# Shaping a minibinder for a HEPN domain protein

A loop histidine sits among the helices of this binding site, on a HEPN domain-containing protein from Chloroflexota. A 68-residue minibinder meets the site mainly through its second and third helices.

Target sequence, possibly one domain of the protein: MTTEEFEDWLRRAESNLHIARRGRGEGVFLEDLCFEAQQAAEKALKALLIHLSGDYPRVHAFTLLLERLQQHVAVPEPIREVVELSDYAVQIRYPGDYYPVSEEEYERALELAERVLRWVRSQTGQKREGP

Starting binder: SFIERLIRKVRELLERLGIASPRAIEIAERFIRYAFGDDDDEEVDDEEFEDIAEAIMPEVFRALRRAA

In silico complex, binder last:
């Protein structure tokens, strides 16, 4: 439960965000990219919680993570909007079981994930780095 | 267990709301198990259980929004 775990979770979050941002293409559904955005935000919040508390988070939902984080830092209102990404948290197993994701919904999901990663980096002194 | 109690409460709520399809129940159950991970044996009193249930329900409904 160390600096190494914080860095690993953040690195994984950045990988998910890279996929969400650049994974568009033939045969790629927007809902799959929104799932990646959700994963990026979740992992970034877990990384921050490890950094602040030293404890490995055993919960995964945004509401629960944000409640834990609020015990250590002020959580800005724009960051709390991340709960919108729970639309994408459960992998859907069957074709036709969900409504298609619009371009506007995808852009919103991506923006929320980017917002969270920027905030986490600002709280930890981490520089933004590309691939 | 805590997770099983919560799943039962959520199923009852979906039934009262008229949206307790097998799909909705499956998605809600998967979300709850995901949300609490491996903490299935946590002991909580009834007041704490109700507080946790109330806190998580909006996120459960968001997980259901994509279901057709």
């Amino acid at each position: 439960m160390t600096t190494e775990e914080f860095e690993d979770w953040l690195r994984r979050a950045e990988s998910n965000l890279h996929i969400a941002r650049r994974g568009r293409g033939e045969g790629v559904f927007l809902e799959d990219l929104c799932f990646e955005a959700q994963q990026a935000a979740e992992k970034a919040l877990k990384a921050l919680l490890i950094h602040l508390s030293g404890d490995y988070p055993r919960v995964h939902a945004f509401t629960l993570l944000l409640e834990r984080l609020q015990q250590h830092v002020a959580v800005p209102e724009p960051i709390r909007e991340v709960v919108e990404l729970s639309d994408y948290a459960v992998q859907i197993r069957y074709p036709g079981d969900y409504y298609p994701v619009s371009e506007e919904e995808y852009e919103r999901a991506l923006e929320l994930a980017e917002r969270v990663l920027r905030w986490v980096r600002s709280q930890t002194g981490q520089k933004r780095e590309g691939p | 267990s805590f997770i099983e109690r919560l799943i039962r409460k959520v199923r009852e709520l979906l039934e009262r709301l008229g949206i307790a399809s097998p799909r909705a129940i499956e998605i809600a159950e998967r979300f709850i198990r995901y949300a609490f991970g491996d903490d299935d044996d946590e002991e909580v009193d009834d007041e704490e259980f109700e507080d946790i249930a109330e806190a998580i329900m909006p996120e459960v409904f968001r997980a259901l929004r994509r279901a057709a």

All structures and outcomes here come from computation, and none from an assay. Every replacement is in the binder, and each mutant is built on and compared with the working design, the best so far.

## The two contact helices

Binder Pro58, in helix 3, has no steady target contact. Before P58I goes on the order sheet, does it hurt binding?

Prediction: Yes, modelled binding suffers greatly. The mutant cannot be placed reliably on the target. Proline may set a helix shape that positions its neighbours.

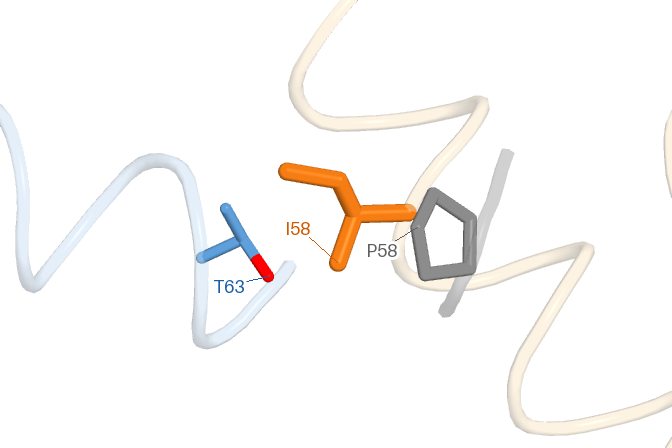
P58I near target Thr63, with the old side chain gray, the new one orange and target residues blue. Only one of the repeated predictions is pictured each time, with dashes for its possible hydrogen bonds; some don't hold up in repeat predictions, and the text doesn't count them.

Binder Asp51, also in helix 3, has no regular partner on the target. What consequence does D51R have for binding?

Prediction: Essentially none is expected, and Asp51 stays. Arg51 forms a salt bridge with target Glu67, but binder Asp39 loses its bridge to target Arg58, and binder Arg66 loses a backbone hydrogen bond to target Tyr99. These changes may cancel.

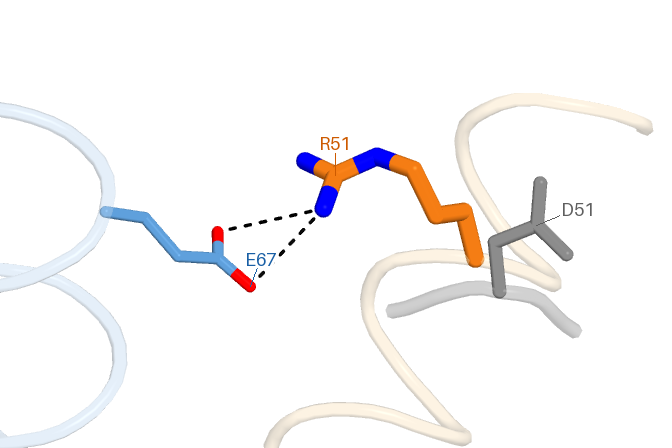
D51R with target Glu67.

Binder Phe31, in helix 2, rests against target Ala89 and Val90. How does F31I affect complex formation?

Prediction: The complex is predicted to be disfavoured, and no dependable arrangement emerges. Isoleucine is hydrophobic too, but its shorter, branched shape probably cannot cover this patch as the ring does.

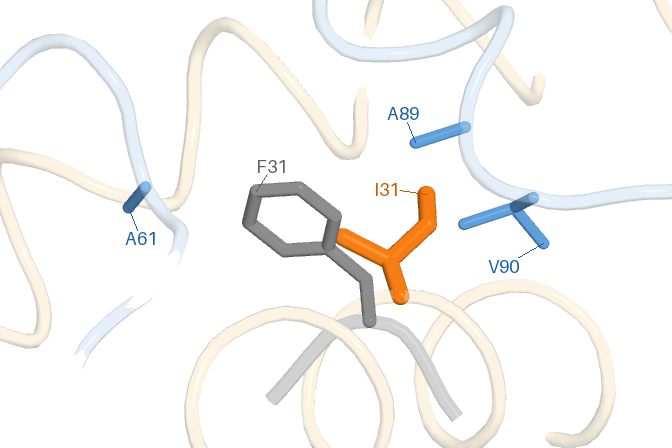
F31I with target Ala61, Ala89 and Val90.

## Around the target's histidine loop

Binder loop residue Asp39 pairs with target Arg58, while Ala55 in helix 3 grazes target Thr63 and Glu67. Do D39Y and A55L together hurt binding?

Prediction: No, computed binding improves greatly, and both enter the working design. Tyr39 gives up the salt bridge and lies against target Val59. Leu55 leans on target Glu67 and makes a backbone hydrogen bond with target Thr63. The larger side chains plausibly bury more surface, though neither can be credited alone.

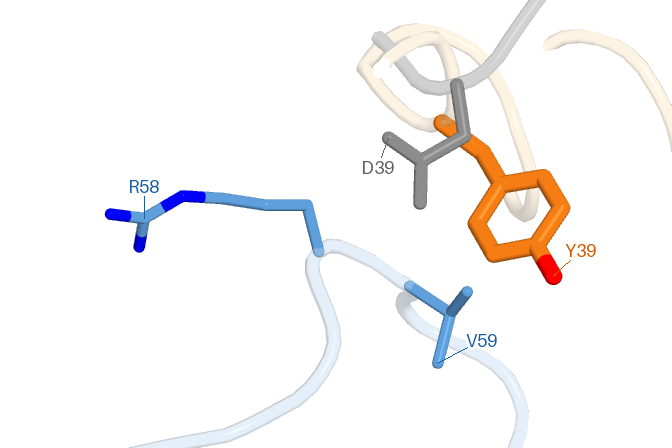
D39Y with target Arg58 and Val59.

Binder Glu59, in helix 3, nestles against target Ala61, Phe62, Thr63 and Ser86, hydrogen bonding to the backbone of Phe62 and Thr63 and the hydroxyls of Thr63 and Ser86. What does E59D do to binding?

Prediction: Modelled binding becomes weaker. Asp59 keeps only a hydrogen bond to target Thr63. The charge is the same, so the loss probably reflects a side chain one carbon too short.

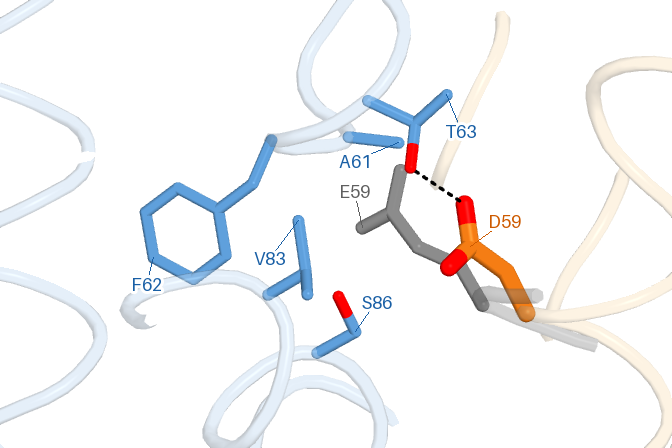
E59D with target Ala61, Phe62, Thr63, Val83 and Ser86.

Binder Ala35, in helix 2, shares a backbone hydrogen bond with target His60, while the binder's loop residue Glu42 has no steady contact. What follows for complex formation from A35L with E42D?

Prediction: The complex is predicted to be strongly disfavoured. Leu35 keeps the bond and presses against target His60 and Ala61, while Asp42 remains unengaged. Crowding at position 35 is plausible, but the two effects are not separated.

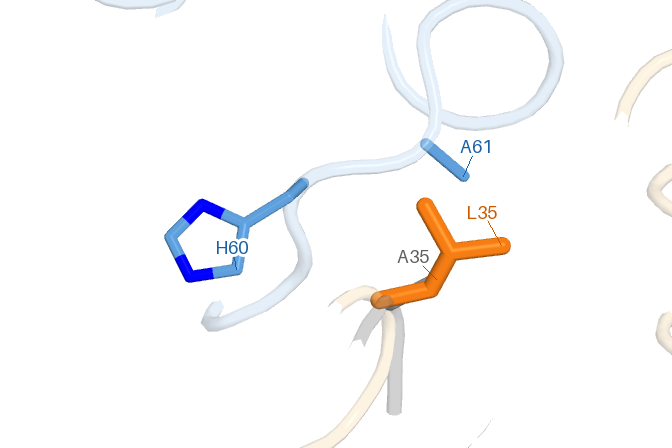
A35L with target His60 and Ala61.

Binder Phe31 touches target Val90 in the working design. Would ordering F31L cost any binding?

Prediction: Yes, predicted binding suffers badly, with no reliable placement on the target. Since isoleucine also falls short, the position seems to need an aromatic ring's size or flatness.

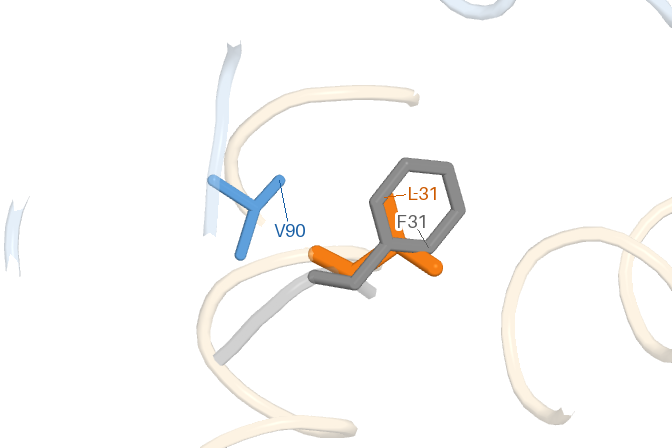
F31L with target Val90.

Binder Glu59 hydrogen bonds to target Phe62, Thr63 and Ser86. What consequence does E59I have?

Prediction: Computed binding becomes much weaker. Ile59 touches target Thr63 and Ser86, but its side chain cannot hydrogen bond, which likely leaves their polar groups unsatisfied.

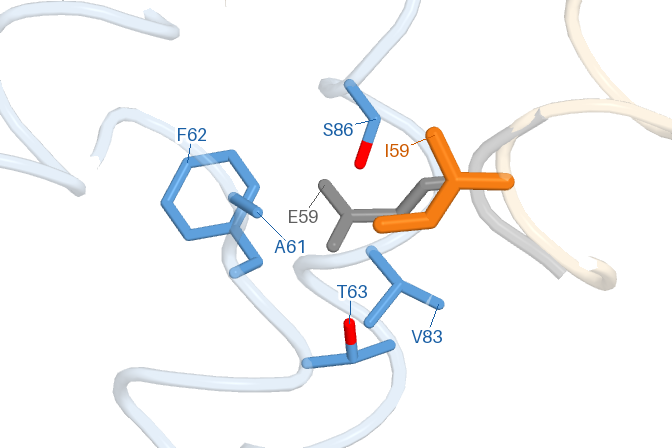
E59I with target Ala61, Phe62, Thr63, Val83 and Ser86.

E59T offers those same target partners a hydroxyl in place of a carboxylate. How does complex formation respond?

Prediction: It is predicted to be strongly disfavoured. Thr59 merely rests against target Ser86. Together, the replacements here suggest that both glutamate's reach and its carboxylate matter.

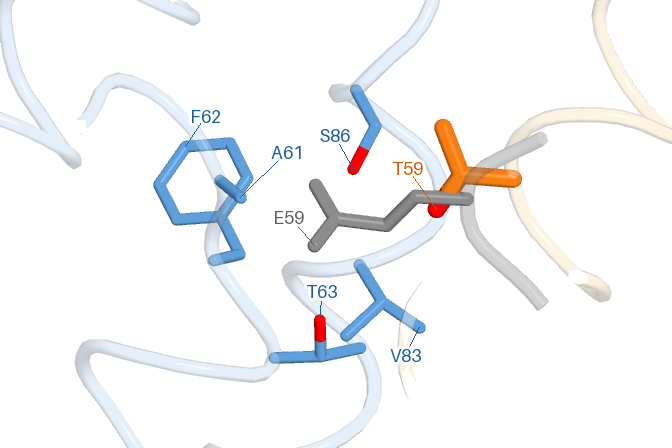
E59T with target Ala61, Phe62, Thr63, Val83 and Ser86.

## The binder's tail

Binder Ala67, in the terminal loop, brushes target Asp97 and Tyr99. Does A67G harm binding?

Prediction: No, it is computed to be essentially neutral, and it is not kept. Gly67 has no steady contact, and binder Ala68 lets go of target Asp97, suggesting that this contact contributes little.

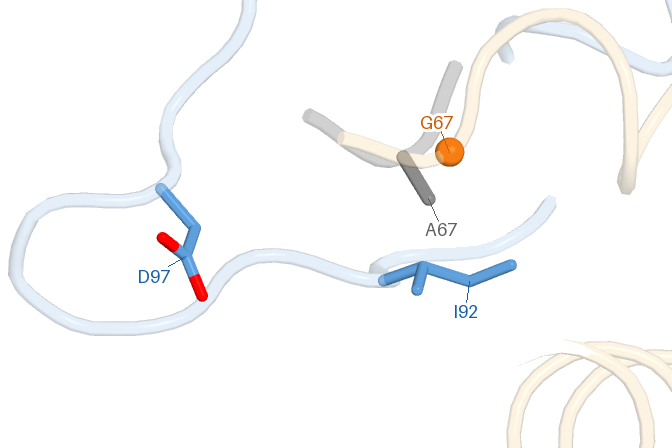
A67G with target Ile92 and Asp97.

## Facing target His60, Leu64 and Glu67

Binder Ala35 bonds to the backbone of target His60, and Ile52 in helix 3 just reaches target Leu64. What do A35L and I52F together do to binding?

Prediction: Modelled binding becomes much weaker. Leu35 again meets target His60 and Ala61, and Phe52 lies against target Leu64, but binder Tyr34 and Leu55 lose hydrogen bonds to target Glu42 and Thr63, respectively. Added bulk may shift the helices. Both A35L mutants fare poorly, though neither isolates it.

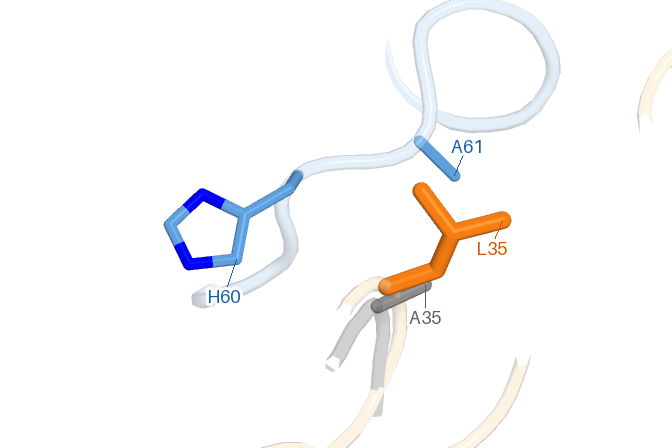
A35L with target His60 and Ala61.

Binder Asp51 still lacks a steady contact. With Tyr39 and Leu55 now present, how does D51R affect complex formation?

Prediction: The complex is predicted to be favoured, and D51R joins the working design. Arg51 has no steady partner here, so contacts do not explain the gain. Reversing a negative charge near target Glu67 might help, but the earlier neutral result suggests that any benefit depends on the surrounding sequence.

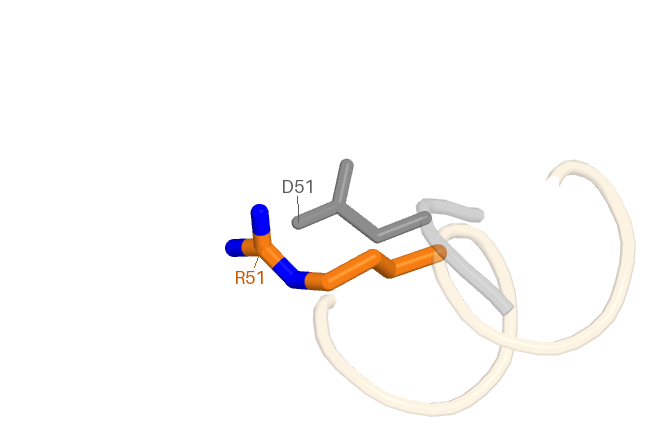
D51R, with no target residue close enough to be drawn.

Binder Tyr34, in helix 2, hydrogen bonds to target Gln39 and Glu42 and rests on target His60 and Ala89. Before Y34M is ordered, does it hurt binding?

Prediction: No, expected binding is about the same, and Tyr34 stays. Met34 contacts target His60, Ala89 and Val90, while binder Asp38 gains a hydrogen bond to His60. These contacts may offset the missing hydroxyl.

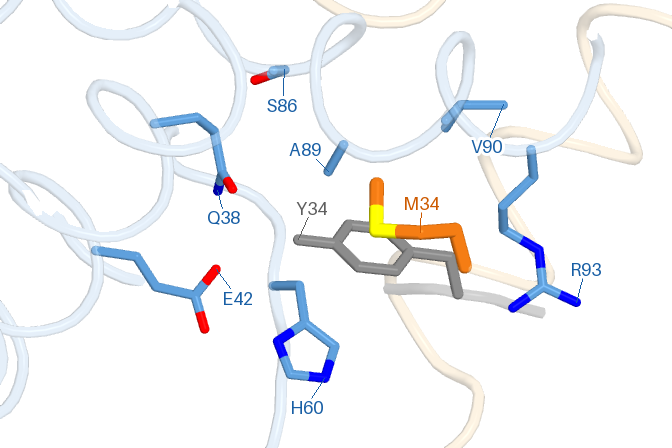
Y34M with nearby target residues, including Glu42, His60, Ala89 and Val90.

Binder Ile52 grazes target Leu64, while binder Leu55 lies against target Leu64 and Glu67 and has a backbone hydrogen bond with Thr63. What consequence do I52V and L55F have together?

Prediction: Computed binding becomes much weaker. Phe55 keeps the contacts with target Thr63 and Glu67, but neither new residue holds target Leu64. Uncovering that hydrophobic side chain may be the cost.

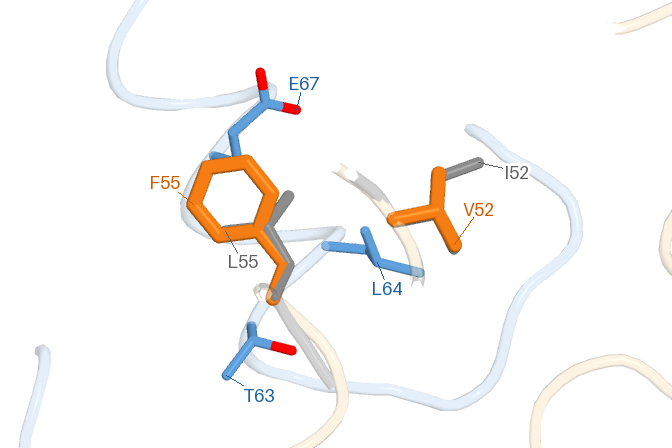
L55F and I52V with target Thr63, Leu64 and Glu67.

Binder Ala35 meets target His60 backbone to backbone. What does A35G mean for complex formation?

Prediction: The complex is predicted to be strongly disfavoured. Gly35 keeps that bond, though binder Leu55 loses its own to target Thr63. Glycine's flexibility may loosen helix 2, whereas alanine supports a helix while taking little room.

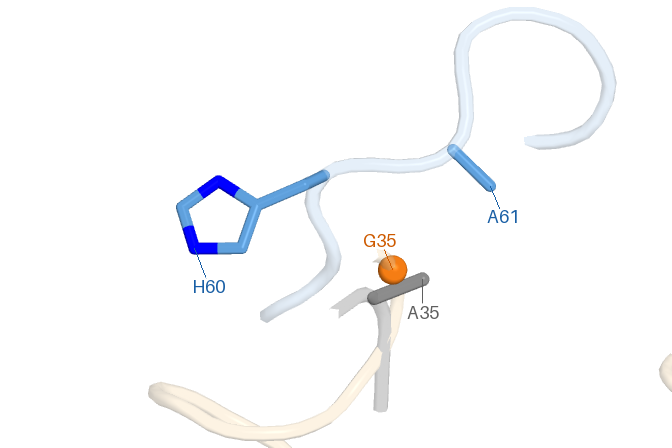
A35G with target His60 and Ala61.

## The flanks of the site

Binder Arg30, in helix 2, leans on target Tyr94, while Arg65 in helix 3 currently has no steady contact. Do R30Y and R65A together hurt binding?

Prediction: No, the pair is modelled as essentially neutral and is not carried forward. Tyr30 contacts target Val90, Arg93 and Tyr94 and hydrogen bonds to the Arg93 backbone, while Ala65 skims target Tyr99. Both positions may be tolerant, or their effects may cancel.

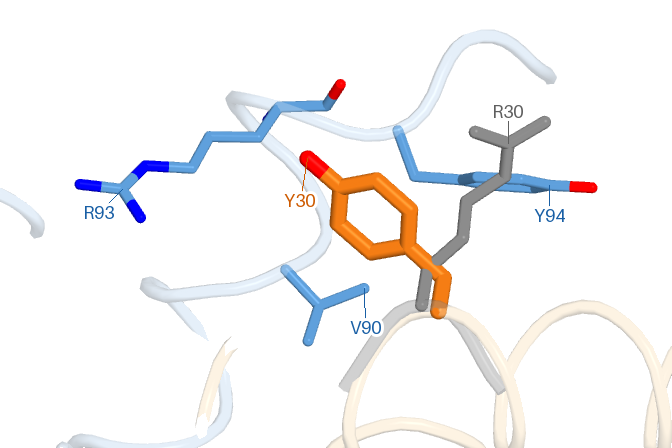
R30Y with target Val90, Arg93 and Tyr94.

Binder Leu55 engages target Thr63, Leu64 and Glu67. What does L55F alone do to binding?

Prediction: Expected binding becomes weaker. Phe55 keeps the same partners, so lost contacts are not the explanation, although a rigid ring may fit less comfortably. The larger drop with I52V suggests that shortening binder Ile52 adds a penalty alongside Phe55.

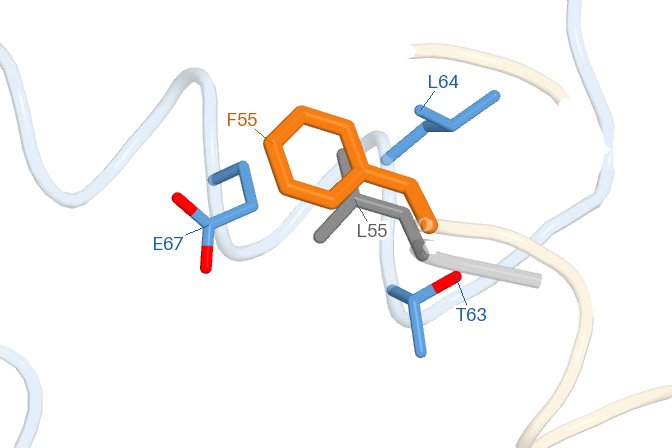
L55F with target Thr63, Leu64 and Glu67.

Binder Gly37, in the loop after helix 2, has no lasting target contact. How does G37S affect complex formation?

Prediction: The complex is predicted to be favoured, and G37S enters the working design. Ser37 only brushes target His60, which hardly explains the gain. Serine may steady the loop by restricting its backbone.

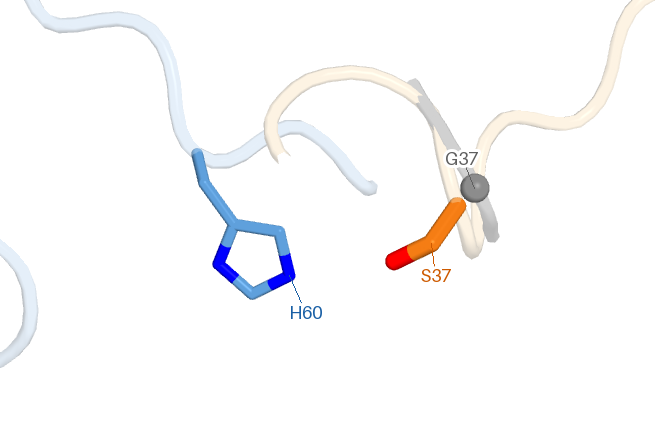
G37S with target His60.

## The whole interface

The best design carries G37S, D39Y, D51R and A55L. Its interface is modelled with confidence, and its predicted binding is far better than that of the starting binder.

Final binder: SFIERLIRKVRELLERLGIASPRAIEIAERFIRYAFSDYDDEEVDDEEFERIAELIMPEVFRALRRAA

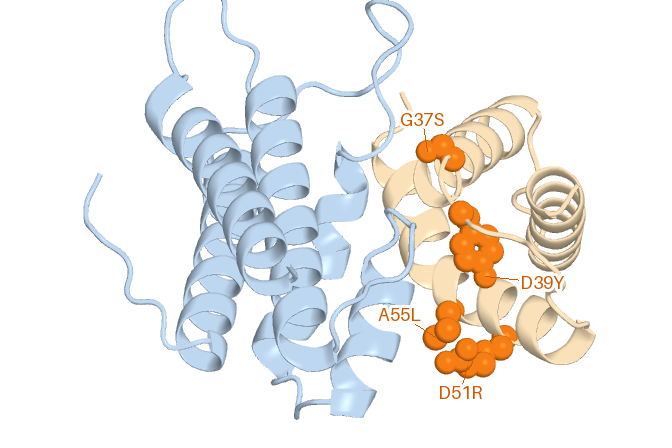
The final complex, with the target pale blue, the binder pale orange and side chains that differ from the start as orange spheres.

## What this target wants from a binder

The predictions favour keeping three binder residues. Glu59 reaches the backbone and hydroxyl groups around target Phe62, Thr63 and Ser86. Phe31 lays an aromatic ring against target Ala89 and Val90. Ala35 provides a small, helix-friendly residue beside target His60.

Around this core, they favour binder Tyr39 and Leu55 as a pair, covering target Val59, Leu64 and Glu67, with Ile52 retained. In that setting they also prefer serine at 37 and arginine at 51, which pairs with target Glu67 in the final model. Binder positions 34 and 67, and 30 and 65 together, tolerate the replacements tried.

The predictions argue against shortening Glu59, swapping Phe31 for a branched aliphatic residue, replacing Pro58 with isoleucine, or putting phenylalanine at 55. At binder position 35, they disfavour glycine and probably leucine, even though leucine touches more of the target.